The binder covers a patch near the C-terminus of 3-oxoadipate enol-lactonase 2 from Bacillaceae, where the edge of a β-sheet runs between helices and both charged and hydrophobic side chains are within reach.

Target sequence: MYYKTLTSPNSTEWVVFFHGFGGNSSIFYKQLKAFRSEYNLLLLDLPGHGKSPYPKGVDLFEYSAEKTMEILKQLNIKTAHFVGVSLGTIIMQEIALRKPTIIKSMVLGGATPKLKKWGEFLCRLSVFYPLRKTLPHMVPYRIFARVLLPKKNHSDSRKAFIKEAYKLSKETYLSWVLAGLNGYTTYDRLKETKNKIPKLYISGSEDHMFLQNTEVYANQEENAAMEIIPKCGHVCNIEESDRFNTLSISFMKKIDKISITA

Starting nanobody (VHH): EVQLQASGGGLVQPGGSLRLSCAASGIILSKATVSWYRQAPGKQREVVATILSFGLPEYQDSVEGRFTISRDMAKNTVYLQMNSLKPEDTAVYFCNARSSFSGGKEYWGQGTQVTVSS

Predicted structure:
Amino acid sequence: MYYKTLTSPNSTEWVVFFHGFGGNSSIFYKQLKAFRSEYNLLLLDLPGHGKSPYPKGVDLFEYSAEKTMEILKQLNIKTAHFVGVSLGTIIMQEIALRKPTIIKSMVLGGATPKLKKWGEFLCRLSVFYPLRKTLPHMVPYRIFARVLLPKKNHSDSRKAFIKEAYKLSKETYLSWVLAGLNGYTTYDRLKETKNKIPKLYISGSEDHMFLQNTEVYANQEENAAMEIIPKCGHVCNIEESDRFNTLSISFMKKIDKISITA
Amino acid sequence: EVQLQASGGGLVQPGGSLRLSCAASGIILSKATVSWYRQAPGKQREVVATILSFGLPEYQDSVEGRFTISRDMAKNTVYLQMNSLKPEDTAVYFCNARSSFSGGKEYWGQGTQVTVSS
């Protein structure tokens, strides 16, 4: 699994970034300057995205979690803050289920614990056997991007979302759509295997596909807080990057202070 | 039903202090983002102070160092302690809460008048 690091002279603390479906490590371009001034950065390309090859015959959630933990071990990173968006937030929670002690805190941007039923239907239709055989994967992907990010103030994030997804193979698209449809099972398992990781959910008020379910799942977690950015869609780290950065860094710095005094 | 009750306003001399209270029912303020807004005559409503859902305060530059936002989880109440008051702080003050339970819906309290005059 491909990764890159951006070190900071000002910190020994690390932040690991997890991109969403159809993206790669470059979607955090609006985070780099603000975060690098405070933290060392580890940027990942999830399997089949960016420079990471697609692995055949694996559970994508498990594989992504295990490869991330291997990278942290190779870099001698004992603990880190995790910042993820969309599908990347599910991978962070999969790591929390496996080795919660390596996670200092989580920032979950535009989390995707469960699609609304109509969104689930659209995703299942896009991977339905006759359609997946005959249509380029970008046809249903562009439709989903407009459904997810319909408003004029979402236009830049919608274009970035589509631009990076053109780099996906059809195989990567299909496998991750199927994996992502089961993201709620990760959250159901978190109810059984509780952890003490401090979590901040950041969602846009216009994230109509995921906001309601995210509120339900976040409210079930004792150590979770939630901030809602007004007039902001699903890709909040791009659409309202200054606010996303301020909230994220302020939260992580508060956790850093608590860790020093404990 | 969510209700926010703002109180504690009044008339005070420059350099004086007031403490505003925003008591809530139907919403848990310790899981909400709570803000104090103010609206001077002829001006738009502006945010003055916010306490984030994870407990961190944020202030408008003009009030930082003079105003303190805090919350009391047992009383489900948020306070704005206003010190070193100036005539330009004269406004109607409103509390606002944004809850994770309501799809990011905002709830507004009734205003409380603060008048700073010699």

Residues are numbered sequentially along each chain, not by an antibody scheme. All structures and binding outcomes here are computed predictions, not measurements.

At the start, the binder's Thr33 in CDR1 and Ser53 in CDR2 hydrogen-bond to the target's Glu227. The rest of CDR2 lies along the helix running from target Arg243 to Lys254, with binder Glu58 forming a salt bridge to Arg243. CDR3 reaches across to Glu215 and Asn219. Every substitution is in the binder, as are all residues numbered below 119; those from 200 upward belong to the target.

The first candidate is T33R+S100K+F101H, and predicted binding is greatly reduced. Arg33 turns the hydrogen bond with Glu227 into a salt bridge but sits near the like-charged Arg243. In CDR3, Lys100 adds a hydrogen bond to the Ala224 backbone, while His101 only grazes Asn219, against which Phe101 rests. Repulsion and looser packing may outweigh the new bonds, though the three effects cannot be separated.

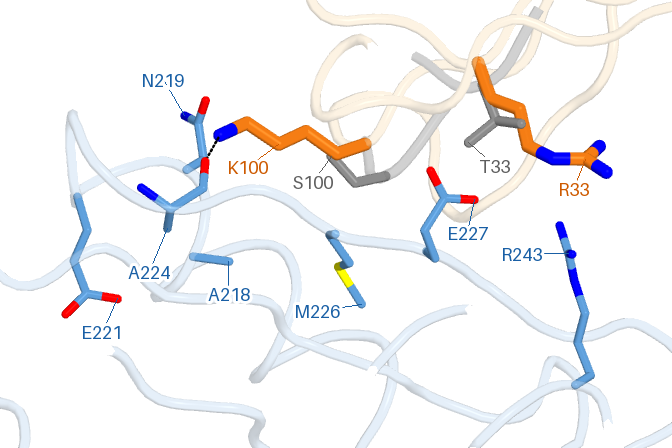
S100K and T33R near target Ala224, Met226, Glu227 and Arg243, with old side chains gray, new ones orange and target residues blue. Throughout, dashed lines are the polar contacts of just the one model drawn; the description keeps to bonds found in a majority of the models.

L52M, again on the starting design, reduces predicted binding. Leu52 in CDR2 nestles against Glu227 and Leu247, whereas Met52 only skims these and Arg243. Phe54 picks up contact with Glu227, but branched leucine probably fills this spot better than flexible methionine.

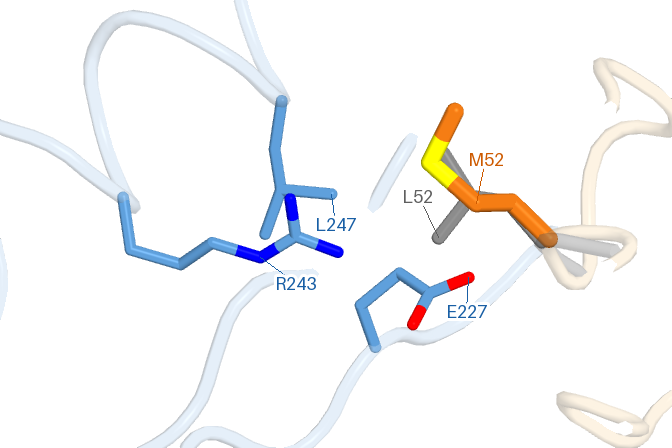
L52M beside target Glu227, Arg243 and Leu247.

With K31G+T33K+F54Y, predicted binding is sharply reduced, and no reliable pose emerges. Lys31 in CDR1 has little contact to lose, but Thr33 bonds to Glu227 and Phe54 lies against Leu200, Ser250 and Phe251. A long cation at 33 or an added hydroxyl at 54 could disturb these contacts.

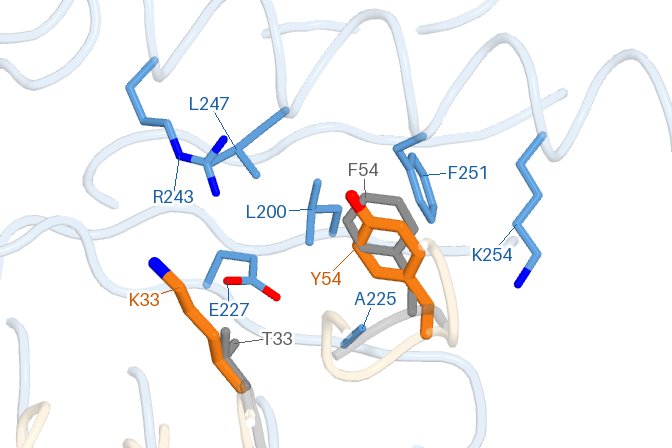
F54Y and T33K overlaid on the earlier pose, near target Leu200, Glu227, Phe251 and Lys254.

F101Y improves predicted binding and becomes the best design so far. Tyr101 rests on Asn219 just as Phe101 does, while the Thr33–Glu227 and Phe54–Ser250 packing contacts drop away. The contacts do not explain the gain, although a hydroxyl may suit the polar surroundings.

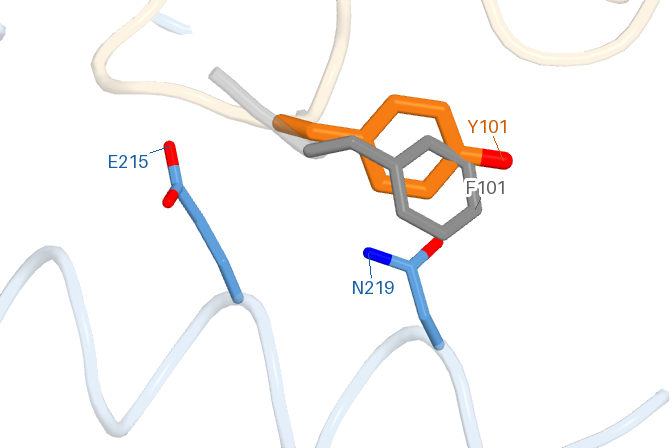
F101Y beside target Glu215 and Asn219.

Adding G55A+R98K+Y101E to that design leaves predicted binding reduced. Ala55, like the CDR2 glycine it replaces, hardly meets Lys254. Lys98 loosens the contact Arg98 makes with Pro230, and Glu101 only brushes Asn219 and Glu215. Placing one carboxylate near another may add to the cost of lost packing.

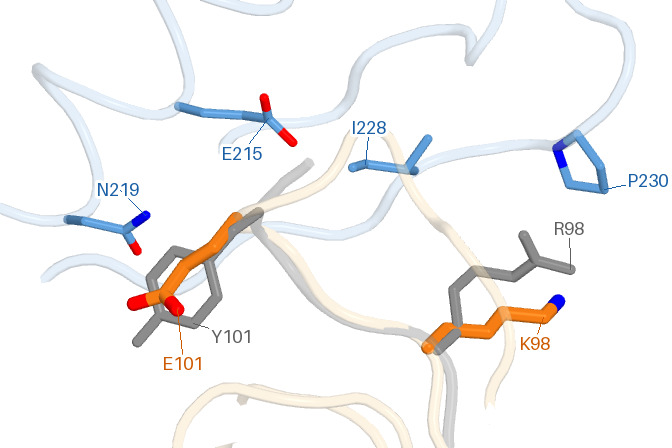
R98K and Y101E near target Glu215, Asn219, Ile228 and Pro230.

For G55V alone, predicted binding is greatly reduced, with no dependable pose. Gly55 makes little contact, so the loop may need its backbone freedom, or may lack room for a branched side chain beside the target helix.

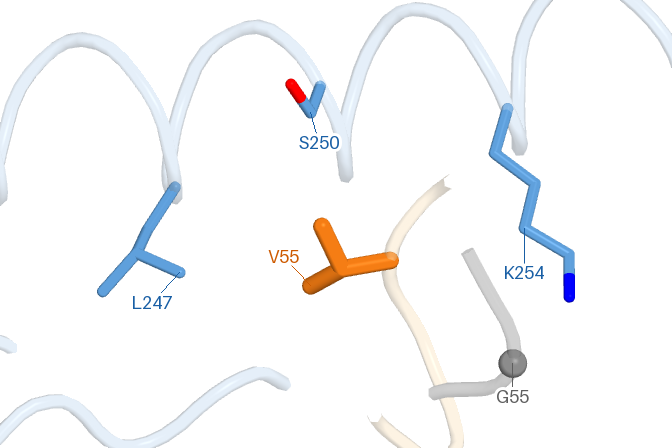
G55V overlaid on the earlier pose, near target Leu247, Ser250 and Lys254.

Predicted binding is also reduced by R98G. Arg98 in CDR3 leans on Pro230, while glycine makes no lasting contact, and Phe54 regaining Ser250 does not compensate. The arginine's long side chain seems useful as packing, even without a salt bridge.

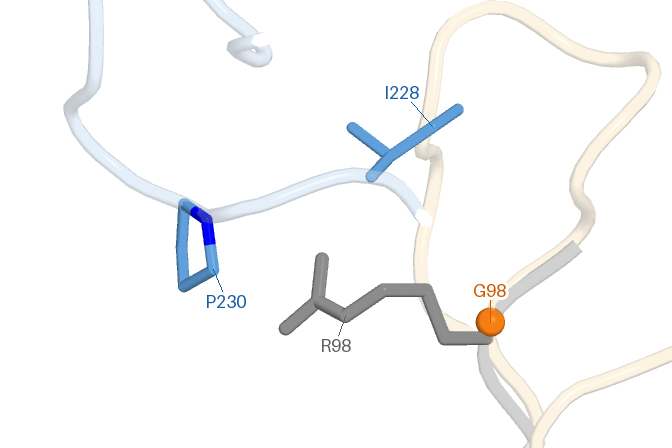
R98G near target Ile228 and Pro230.

The next candidate, S53R, has strongly reduced predicted binding and no trustworthy pose. Ser53 hydrogen-bonds to the Met226 backbone and to Glu227, using both its side chain and its backbone. Arginine is probably too long for this close approach to the strand, however attractive the nearby negative charge.

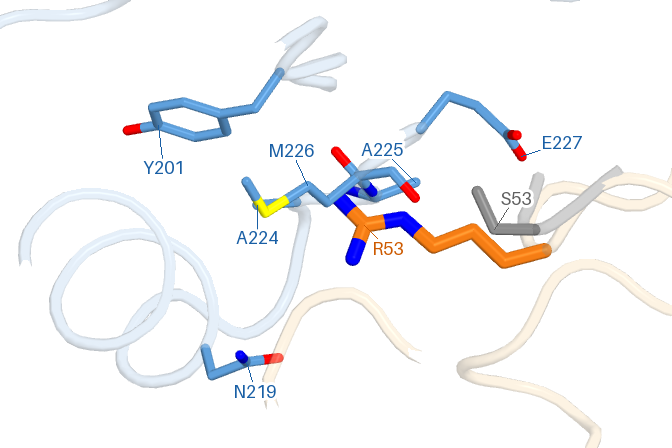
S53R overlaid on the earlier pose, near target Ala225, Met226 and Glu227.

Under F54L, predicted binding is reduced. Leu54 keeps Phe251 and the backbone hydrogen bond to Lys254, but exchanges Leu200 for Ala225. New contacts form elsewhere, from Leu56 to Lys254, Ser100 to Met226 and Tyr101 to Glu215, yet they apparently cannot replace a ring spanning Leu200 and Phe251.

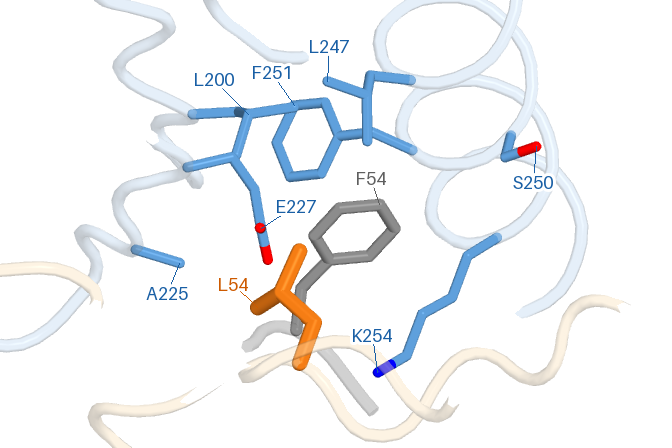
F54L among target Leu200, Ala225, Phe251 and Lys254.

T33D+S53T+Y101F gives greatly reduced predicted binding, and the binder cannot be placed with confidence. Asp33 would put a negative charge where threonine bonds to Glu227, a plausible source of repulsion. Phe101 undoes the earlier gain, and the effect of Thr53 cannot be read from this combination.

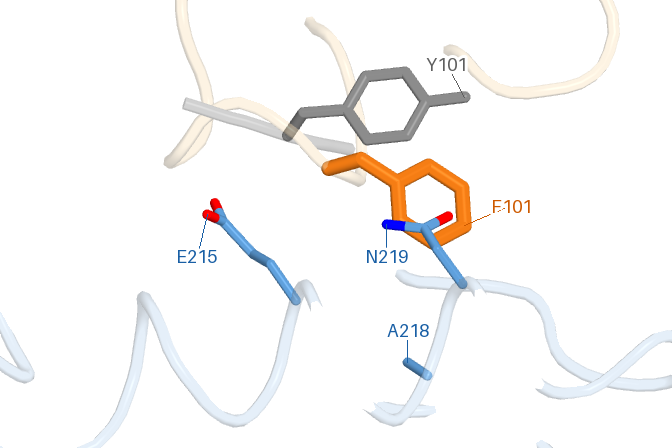
Y101F overlaid on the earlier pose, near target Glu215, Ala218 and Asn219.

With Y101W, predicted binding is reduced. Tryptophan lies on Asn219 as tyrosine does, so the contacts offer no clear cause, and the larger ring finds no additional partner.

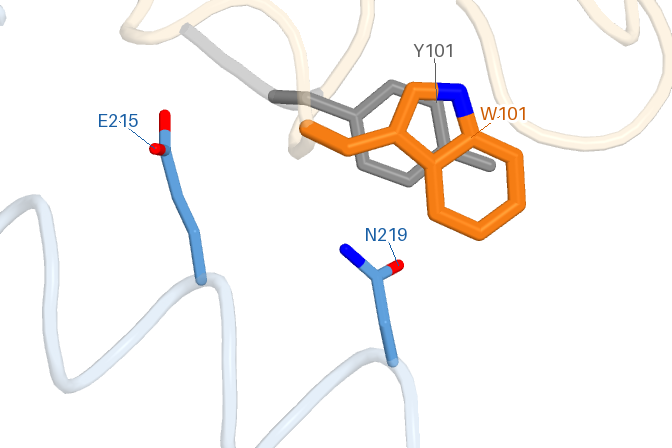
Y101W beside target Glu215 and Asn219.

S100R likewise reduces predicted binding. Ser100 simply rests on Met226. Arg100 keeps that contact and adds hydrogen bonds to Asn219 and the backbones of Ala218 and Ala224, while Thr33 and Gly104 also recover contacts. The richer interface does not account for the result; confining a flexible, charged side chain may cost more than those bonds return.

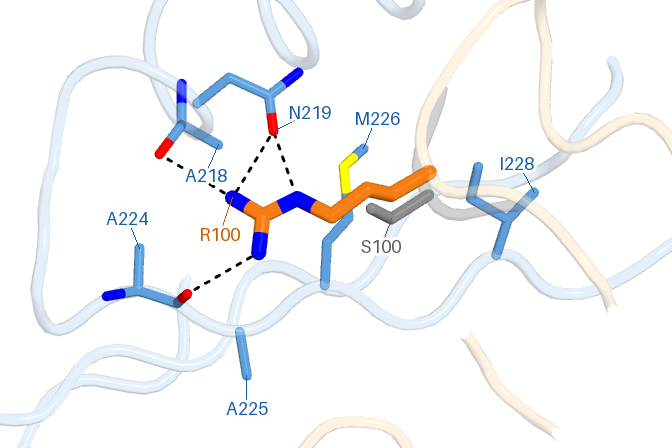
S100R near target Ala218, Asn219, Ala224 and Met226.

Y101Q leaves predicted binding essentially unchanged, so Tyr101 stays. Glutamine also rests against Asn219, which suggests that a neutral, polar-tipped side chain of moderate size serves here with or without a ring.

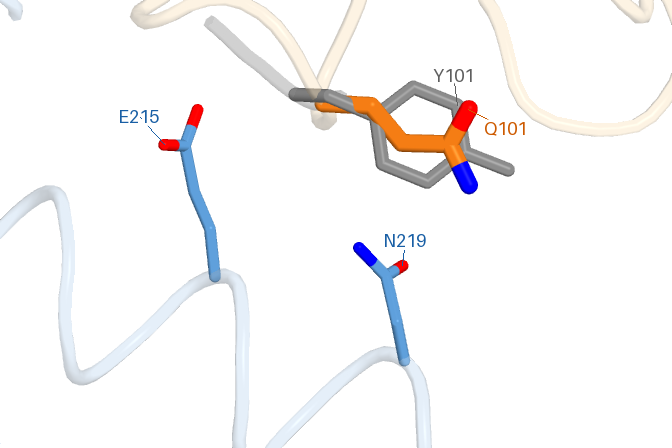
Y101Q beside target Glu215 and Asn219.

Tried by itself, S53T improves predicted binding and joins Tyr101 in the best design so far. Threonine preserves the serine's hydrogen bonds and adds packing against Met226 and Glu227, probably through its extra methyl group. Ser100 also gains a backbone hydrogen bond to Asn219. The earlier loss with T33D+S53T+Y101F therefore more likely comes from the other substitutions.

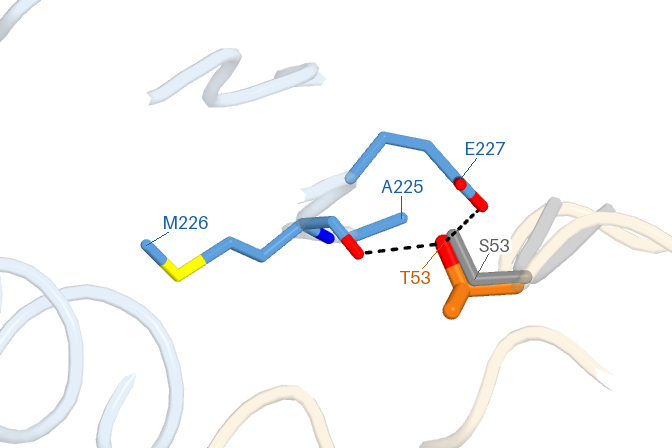
S53T against target Ala225, Met226 and Glu227.

On this new background, R98L+G103L+G104S greatly reduces predicted binding. In CDR3, Leu98 keeps Ile228 but loses Pro230, and Leu103 retains the glycine's backbone bond to Glu215 without adding packing. Ser104 gives up its own bond to Glu215, and Ser100 loses its bond to Asn219. The loop may be shifting, though no single substitution can be blamed.

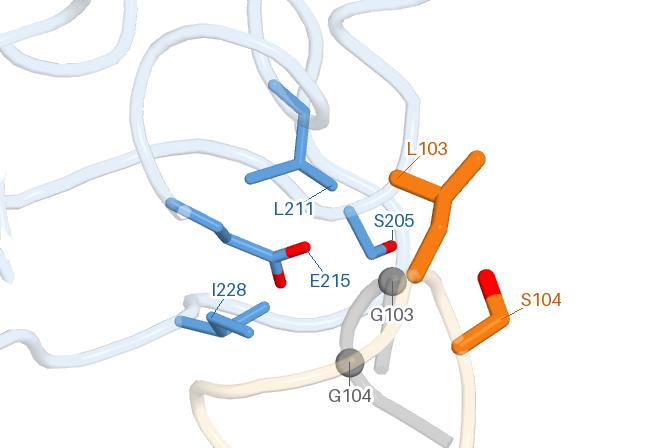
G103L and G104S near target Ser205, Leu211, Glu215 and Ile228.

With L56M+Y101Q+G103Y, predicted binding is improved, and all three substitutions carry forward. Tyr103 keeps the backbone bond to Glu215, lays its side chain across Leu211, Gln212 and Glu215, and hydrogen-bonds to Gln212. Ser102 gains a backbone bond to Glu215. Met56 rests on Lys254 where Leu56 meets Ser250, and Gln101 touches the target only lightly, as Tyr101 does by this stage. Tyr103 is a plausible contributor, but it is never tested alone.

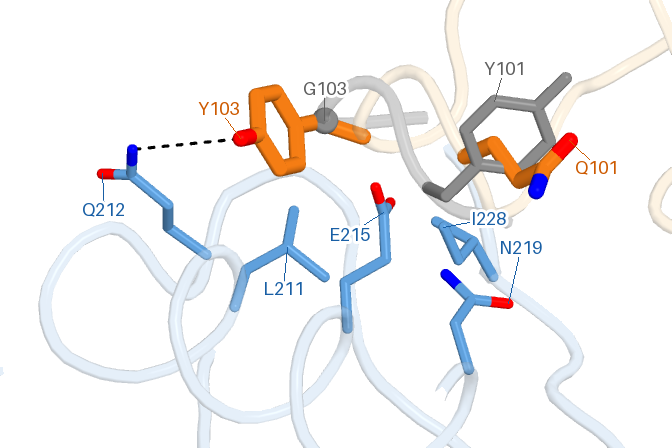
G103Y and Y101Q near target Leu211, Gln212, Glu215 and Asn219.

For K31N+F54V+S100H, predicted binding is heavily reduced, and no convincing pose is found. Lys31 is peripheral, but Phe54 now spans Leu200, Glu227, Ser250 and Phe251, a reach valine is unlikely to match. Histidine may also crowd the place where Ser100 meets Asn219 and Met226.

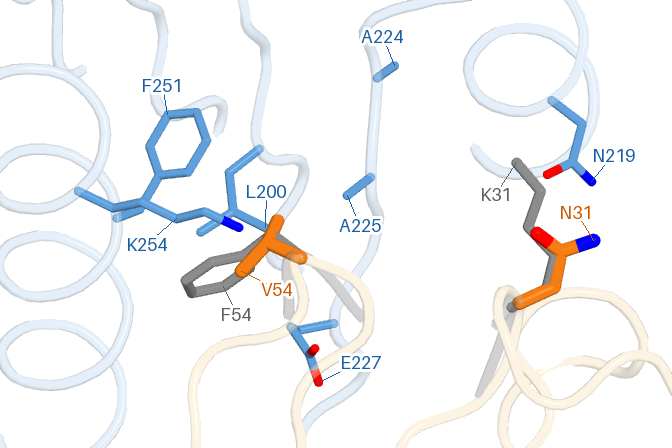
F54V and K31N overlaid on the earlier pose, near target Leu200, Asn219, Ala224 and Phe251.

The best design overall differs from the start by S53T+L56M+F101Q+G103Y. Its predicted binding is greatly improved, and its interface is modelled with confidence.

Final nanobody: EVQLQASGGGLVQPGGSLRLSCAASGIILSKATVSWYRQAPGKQREVVATILTFGMPEYQDSVEGRFTISRDMAKNTVYLQMNSLKPEDTAVYFCNARSSQSYGKEYWGQGTQVTVSS

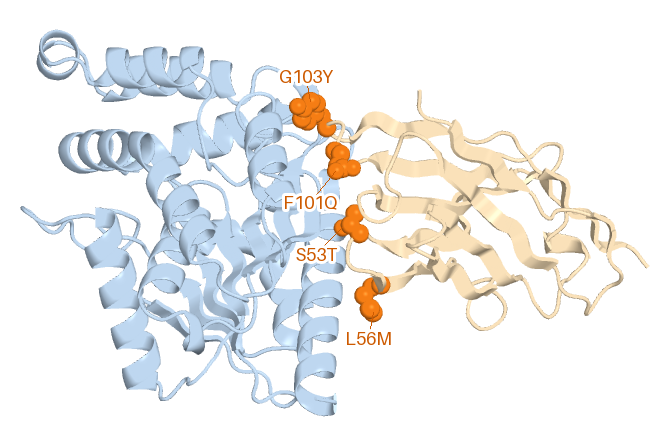
The final complex, with the target pale blue, the binder pale orange and side chains that differ from the start as orange spheres.

The predictions favor a binder that holds the target's Met226–Glu227 strand with small hydroxyl residues, Thr33 and especially Thr53. Beside them, CDR2 does best with Leu52 against Leu247, Phe54 across Leu200 and Phe251, and glycine at 55. Met56 on Lys254 and the Glu58–Arg243 salt bridge complete that side, though neither is tested separately.

In CDR3, the predictions favor Arg98 reaching Pro230, a small Ser100, and tyrosine or glutamine at 101. Backbone hydrogen bonds to Glu215 and a tyrosine at 103 covering Leu211 and Gln212 accompany the best result. The substitutions to avoid are arginine at 53 or 100, valine at 55, tryptophan at 101, and smaller side chains at 54 or 98. Charge at 33 also looks unfavorable, although it appears only in combinations.